Designing a minibinder against a DUF302 domain-containing protein

How can a small helical protein cover a patch of oily side chains while also satisfying the lysines, polar groups and exposed backbone mixed among them? That is the problem posed by this site on a DUF302 domain-containing protein from Prolixibacter bellariivorans.

Target sequence: MEFYLAKTLTDTSFEVALDKVTSALKDQGFGVITEIDVKDTLKKKIDVDFRKYKILGACNPALAHQALESNDKIGIMLPCNVVVQETPEGKIEVSTVNPMEAMKPVATPELEQFAGKVTQHLQSVLDVL

Starting binder, 94 residues: SEAKANFVKYMAFKLLRRFLLAAEQDDDDGDDALSADDFREFLSLIQDILENPDVDSFLSDLREQANSDSPFLRRFFGNFLRDFGDILEFVRNQ

Folding the sequences together gives this model.
Amino acid sequence: MEFYLAKTLTDTSFEVALDKVTSALKDQGFGVITEIDVKDTLKKKIDVDFRKYKILGACNPALAHQALESNDKIGIMLPCNVVVQETPEGKIEVSTVNPMEAMKPVATPELEQFAGKVTQHLQSVLDVL
Amino acid sequence: SEAKANFVKYMAFKLLRRFLLAAEQDDDDGDDALSADDFREFLSLIQDILENPDVDSFLSDLREQANSDSPFLRRFFGNFLRDFGDILEFVRNQ
Repeated sequence: MEFYLAKTLTDTSFEVALDKVTSALKDQGFGVITEIDVKDTLKKKIDVDFRKYKILGACNPALAHQALESNDKIGIMLPCNVVVQETPEGKIEVSTVNPMEAMKPVATPELEQFAGKVTQHLQSVLDVL
Repeated sequence: SEAKANFVKYMAFKLLRRFLLAAEQDDDDGDDALSADDFREFLSLIQDILENPDVDSFLSDLREQANSDSPFLRRFFGNFLRDFGDILEFVRNQ
């Protein structure tokens, strides 16, 4: 299993997809707390032209608070990474972490339960795009 | 194992994200500023990790970078090891 979830979107632009993802995350209780414009950063820092690629840090505060009360090591999963990109092939793709797969080596019952809930929420985000 | 490799890929992306945020906040004009060469070195490291995701190699690379001649890289990787070094050692020993 891959450490990420992904969906290729049809009939959309990068900018429209970014708005849809942000709205879908909000509907699942996730706020976007960080945003990195990778294209802009690479141009500014090393003068490289790169494709449209943005990394969002998304957090669901209610889930995080509930989980941290049961296991304080859950912070290693926060925030969740969500990527919106124009692929090298020119398609629009949205991808997220898959916490269930990514955290297997450190799984405890509390961490698995939290990872499962987050995975379900992130899959629901992708499903409505 | 596949599980350990996936964890390393996840941690590499966490490393990448934290680096890009730190780079955005860097002024470029201090003695400790991140150079373009250091940025390229970091990207090369990420590529190498993702192509061969191994916990022992990842930890070794992090520790080497925490002793970098670059003050920016030394501080950045030192902070990452402070935050995640123990969990990486735990996974290595599984």

All structures and effects on binding here are computed, judged from a predicted interface rather than measured. Each design is made from the reference, the best binder so far, and its substitutions are carried forward only if it replaces that reference.

What follows from Lys9Arg in the binder's first helix, where the lysine lies against target Phe3?

Result: The modelled interaction is essentially unchanged. Arginine, also long and positive, keeps that contact, though binder Glu2 loses its hydrogen bond to the backbone of target Met1.

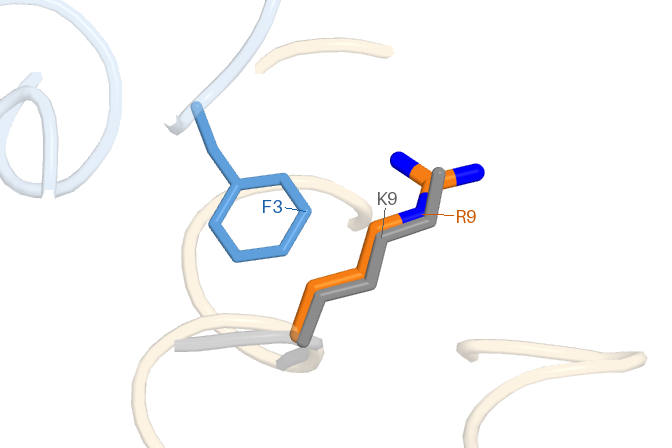
Lys9Arg beside target Phe3, with the old side chain gray, the new one orange and the target blue. In every panel, a dashed line is a polar contact in that particular model; the text counts only contacts that most of the models share.

How does Phe13Ala/Asp28Ser/Phe84Arg fare? In the binder, Phe13 grazes target Asn81, loop residue Asp28 forms a salt bridge with target Lys45, and Phe84 in the fourth helix rests on target Ile76.

Result: Predicted binding holds level. The salt bridge disappears, suggesting it is dispensable, while arginine still lies against target Ile76.

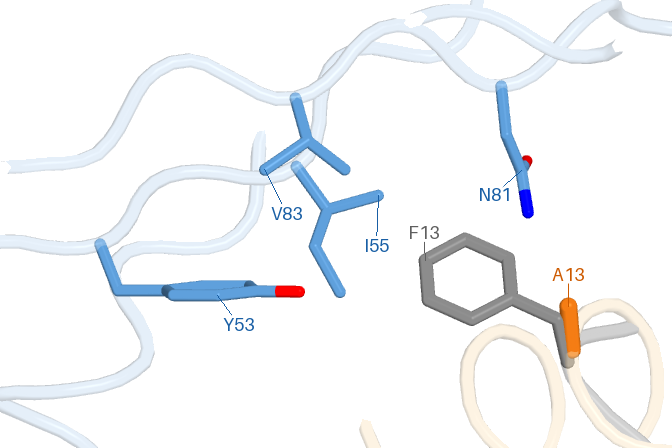
Phe13Ala with target Tyr53, Ile55, Asn81 and Val83.

What about Ala3Tyr/Phe13Ser/Phe39Asp? Binder Ala3 touches target Pro105, binder Phe13 skims target Asn81, and Phe39 in the binder's second helix nestles among target Thr41, Leu42, Lys45 and Ile46.

Result: The predicted loss is large, and the binder cannot be placed reliably enough to read its contacts. A charge facing oily side chains at position 39 is a plausible cause, but it is not tested alone.

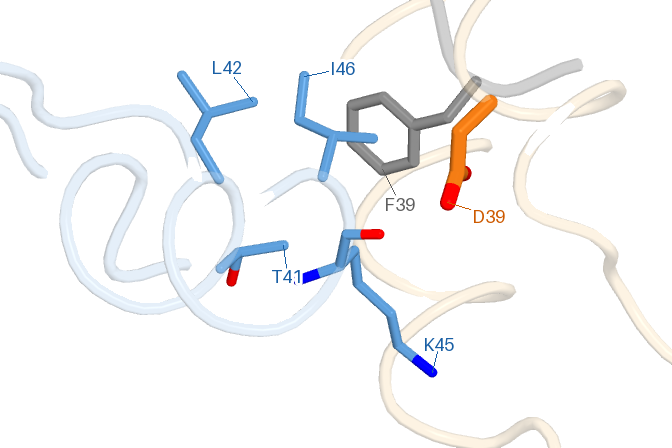
Phe39Asp with target Thr41, Leu42, Lys45 and Ile46.

Binder Glu24, in the first helix, hydrogen-bonds to target Thr41. What does Glu24Gln do?

Result: The modelled interaction gets weaker. Glutamine keeps that bond and adds others to the backbone of target Glu35 and Asp37, so the contacts do not explain the loss.

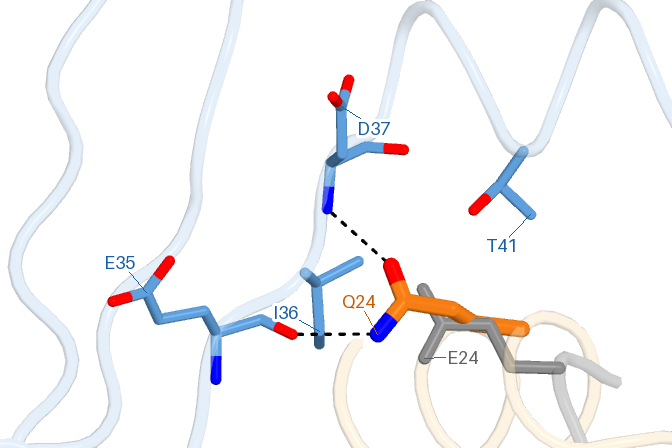
Glu24Gln with target Glu35, Ile36, Asp37 and Thr41.

What happens with Ala3Lys, which lengthens the side chain that meets target Pro105?

Result: There is no clear predicted change. Lysine reaches target Lys104 as well as Pro105, but the added contact appears to be worth little.

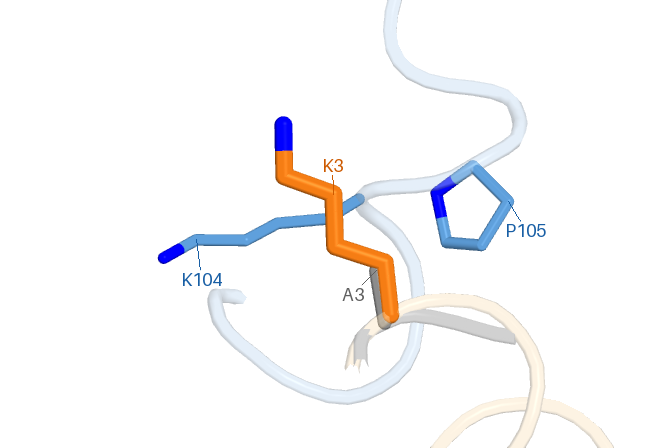
Ala3Lys beside target Lys104 and Pro105.

How does Tyr10Phe/Arg17Glu/Phe90Arg compare? In the binder's first helix, Tyr10 hydrogen-bonds to the backbone of target Ile76 and lies on target Val97, Ala102 and Met103. Binder Arg17 bonds to target Thr34 and Asn81 and leans on Ile55 and Pro79, while binder Phe90 covers target Val106.

Result: A predicted gain makes this design the reference. Phenylalanine stays on target Val97 and Ala102, glutamate keeps only the bond to target Asn81, and arginine makes no lasting contact. Binder Lys14 shifts its backbone bond from target Ile76 to Pro79, and binder Gln94 gains one to target Pro105. Dropping the hydroxyl may suit an oily pocket, but no single substitution can be credited.

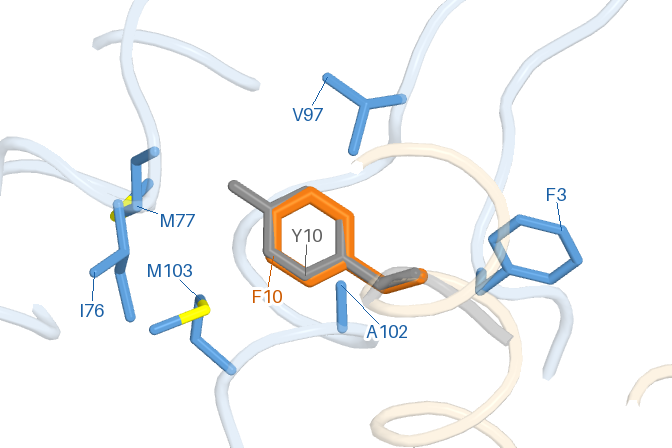
Tyr10Phe among target Ile76, Met77, Val97, Ala102 and Met103.

What comes of Phe7Val/Phe10Trp/Phe39Ser? The first ring rests on target Pro105 and Val106, the second on target Val97 and Ala102, and the third on the target helix bearing Leu42 and Ile46.

Result: The modelled interaction gets much weaker. Valine loses target Val106, tryptophan trades target Val97 for Met77, and serine scarcely reaches its helix. Poorer hydrophobic packing probably explains it, though each substitution's share is unknown.

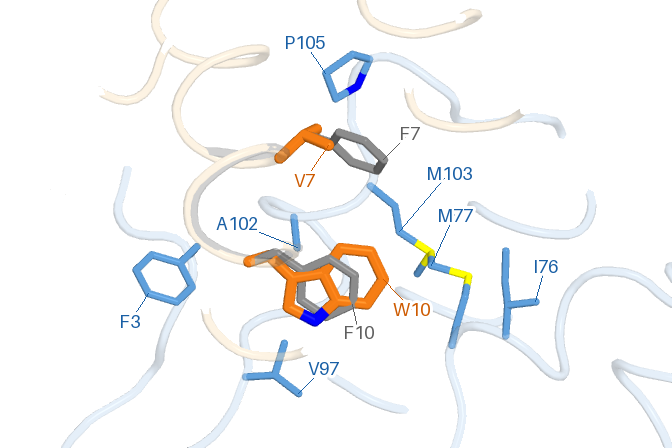
Phe10Trp and Phe7Val with target Met77, Val97, Ala102 and Pro105.

And Lys4Met/Phe39His/Asp83Tyr? Binder Lys4 and Asp83 only brush target Pro105 and Ile76, respectively, while binder Phe39 spans target Thr41, Leu42, Lys45 and Ile46.

Result: Predicted binding is about the same. Methionine settles on target Pro105, tyrosine finds no steady partner, and histidine retains target Lys45 and Ile46. A flat ring may preserve packing that aspartate and serine cannot.

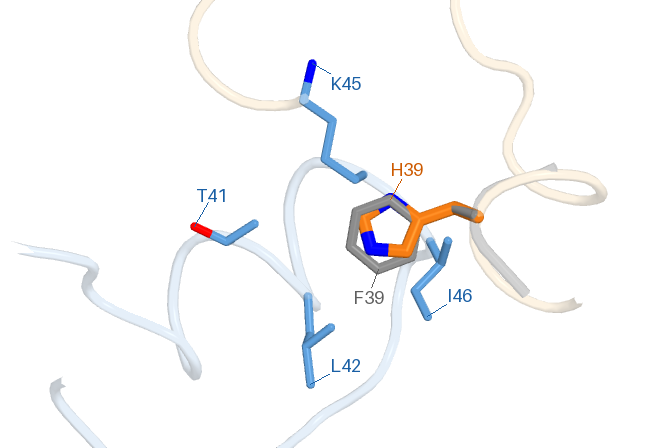
Phe39His with target Thr41, Leu42, Lys45 and Ile46.

The binder's own Ile46, in its second helix, has no consistent contact with the target. What is the effect of Ile46Gln?

Result: Neither gain nor loss is predicted. Glutamine also stays clear of the target, which probably explains the indifference.

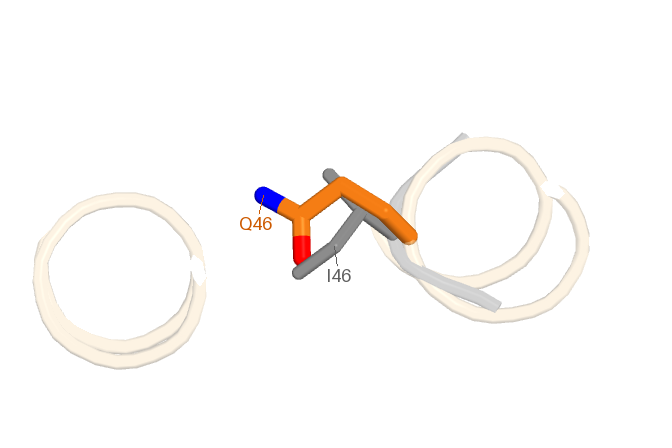
Binder Ile46Gln, with no target residue near enough to draw.

What does Leu20Asn do in the first helix, where leucine sits against target Ile36?

Result: It brings a large predicted loss. Asparagine still touches target Ile36, but a polar amide is probably a poor partner for that oily side chain, because burying it costs hydrogen bonds to water.

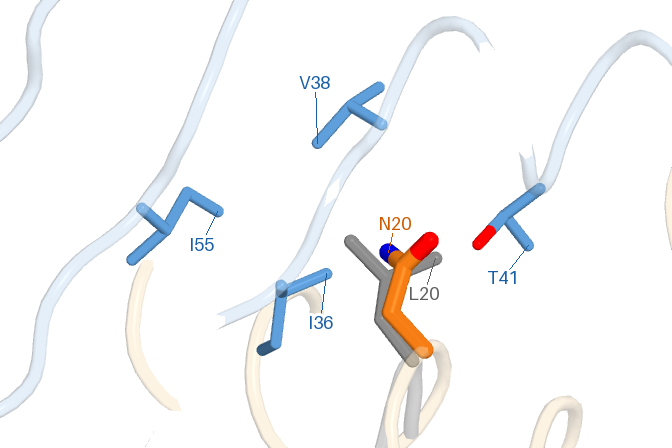
Leu20Asn with target Ile36, Val38, Thr41 and Ile55.

How does Phe10Met/Leu20Val/Ile87Val fare? The phenylalanine contacts target Val97 and Ala102, the leucine target Ile36, and the fourth-helix isoleucine target Ile76 and Val106.

Result: The modelled interaction becomes far weaker. Methionine adds target Met77 and binder Val20 adds target Thr41, but binder Val87 hardly reaches its partners. All three remain hydrophobic, so size and shape seem to matter at one or more of these positions.

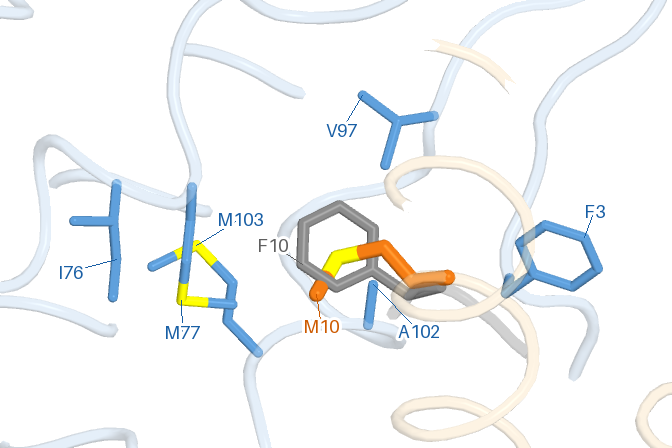
Phe10Met among target Met77, Val97 and Ala102.

Binder Lys14, in the first helix, donates a hydrogen bond to the backbone of target Pro79. What follows from Lys14Tyr?

Result: A loss is predicted. Tyrosine gives up the bond and only skims target Ile76 and Leu78, while binder Phe13 comes away from target Ile55 and Asn81. A flexible amine likely reaches this backbone more easily than a rigid ring.

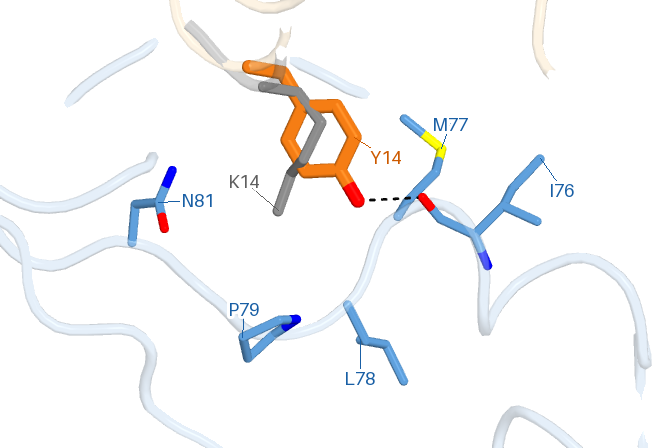
Lys14Tyr with target Ile76, Leu78, Pro79 and Asn81.

What does Ala3Lys do in the present reference, where alanine still touches target Pro105?

Result: The modelled interaction stays level. Lysine contacts target Lys104 instead, apparently an even exchange.

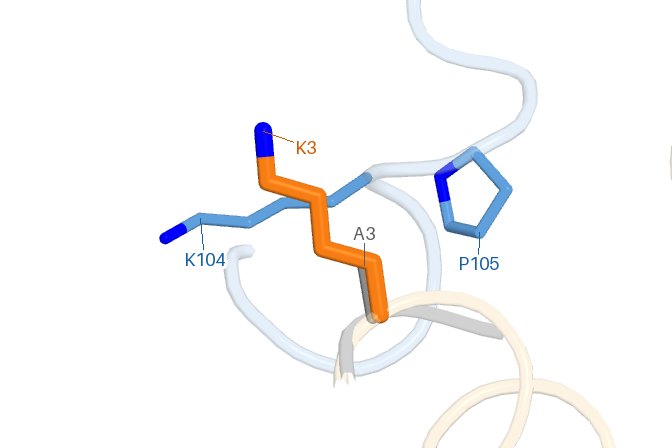
Ala3Lys near target Lys104 and Pro105.

What happens with Phe84Ala, which removes the fourth-helix ring lying on target Ile76?

Result: The modelled interaction gets stronger, and this design becomes the reference. Alanine hardly meets target Ile76, but binder Met11 now rests there, binder Lys14 bonds to target Asn81, and binder Ile87 reaches target Lys73. Less bulk may let these neighbors settle closer, which would fit the lack of gain in the design with a large arginine here.

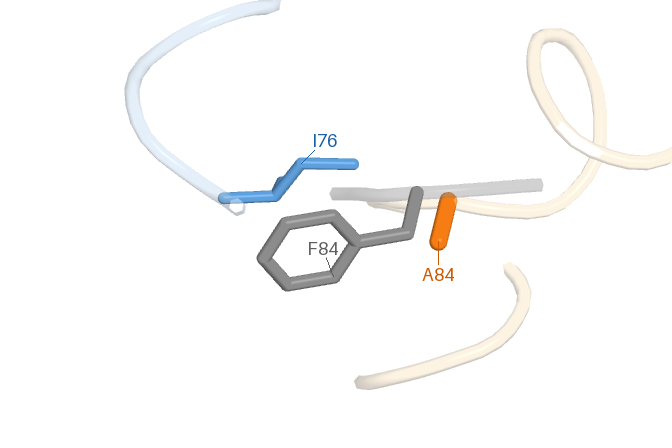
Phe84Ala beside target Ile76.

What about Glu24Arg, reversing the charge of the residue bonded to target Thr41?

Result: Predicted binding hardly moves. Arginine bonds to the backbone of target Glu35 instead, and the new contacts of binder Met11 and Ile87 lapse. A simple need for negative charge therefore seems not to explain the earlier glutamine result.

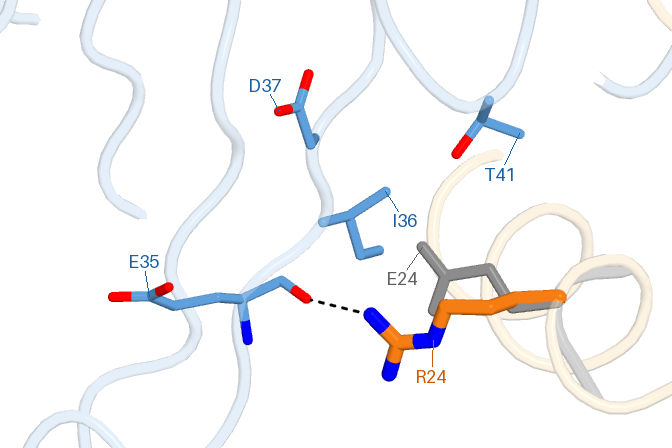
Glu24Arg with target Glu35, Ile36, Asp37 and Thr41.

How does Glu2Lys/Asp26Ala/Arg40Gln compare? Binder Glu2 bonds to the backbone of target Met1, binder Asp26 grazes target Lys45 from a loop, and binder Arg40 lies along target Ile46 and bonds to its backbone.

Result: The design ties with the reference in predicted binding. Both backbone bonds go, while glutamine stays against target Ile46. Water may replace such bonds at little cost.

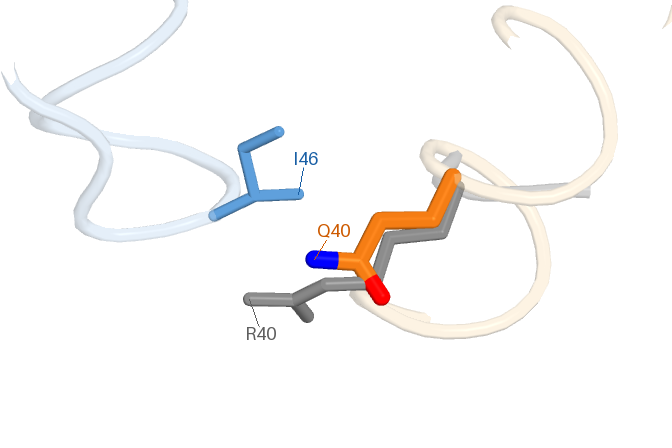
Arg40Gln beside target Ile46.

What comes of Asn6Glu in the first helix, where asparagine bonds to the backbone of target Met1 and touches target Phe3?

Result: The modelled interaction is much as before. Glutamate lies against target Glu2 and bonds to the backbone of target Phe3, seemingly an equivalent arrangement.

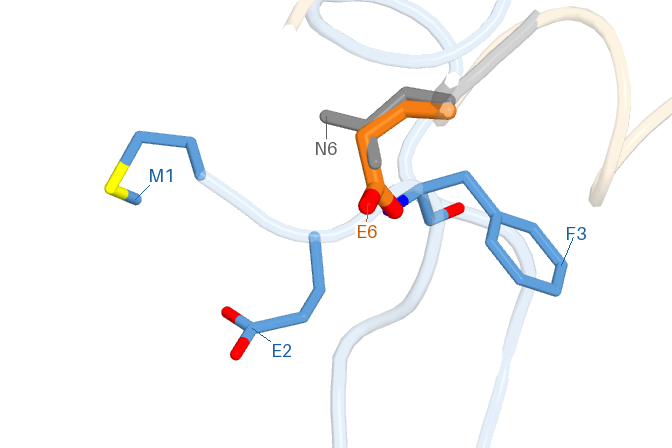
Asn6Glu with target Met1, Glu2 and Phe3.

The best design overall carries Tyr10Phe/Arg17Glu/Phe84Ala/Phe90Arg. It shows a large predicted gain over the start, with a confidently modelled interface.

Final sequence: SEAKANFVKFMAFKLLERFLLAAEQDDDDGDDALSADDFREFLSLIQDILENPDVDSFLSDLREQANSDSPFLRRFFGNFLRDAGDILERVRNQ

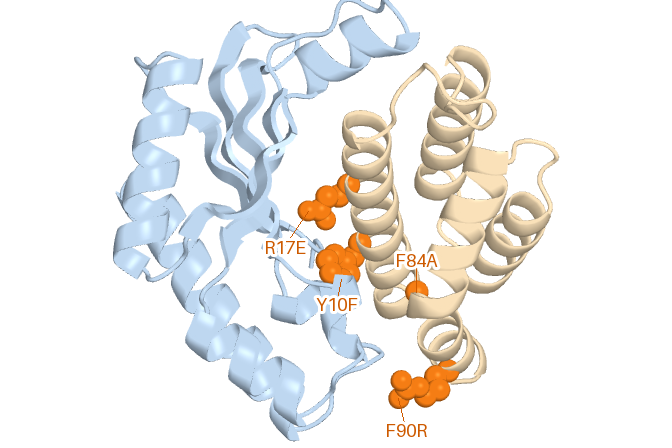
The final complex, with the target pale blue, the binder pale orange and the side chains changed from the start as orange spheres.

The predictions favor a binder whose first helix presents well-fitted hydrophobic side chains: Phe7 against target Met77, Pro105 and Val106, Phe10 against target Met77, Val97 and Ala102, and Leu20 against target Ile36. They also favor a ring at binder position 39 and isoleucine at 87. Of these, only Leu20 is tested alone; the rest are inferred from combined substitutions.

Among polar contacts, the predictions favor binder Lys14 reaching target Asn81 and the backbone of Pro79, and they accept glutamate at binder position 17. A small residue is preferred at 84, while binder positions 2, 6, 9, 26, 28 and 40 tolerate the changes tried. The predictions argue against a polar residue at 20, a small polar one at 39, a bulky ring at 14, and reshaping several hydrophobic contacts at once. Extra hydrogen bonds alone do not guarantee a predicted gain.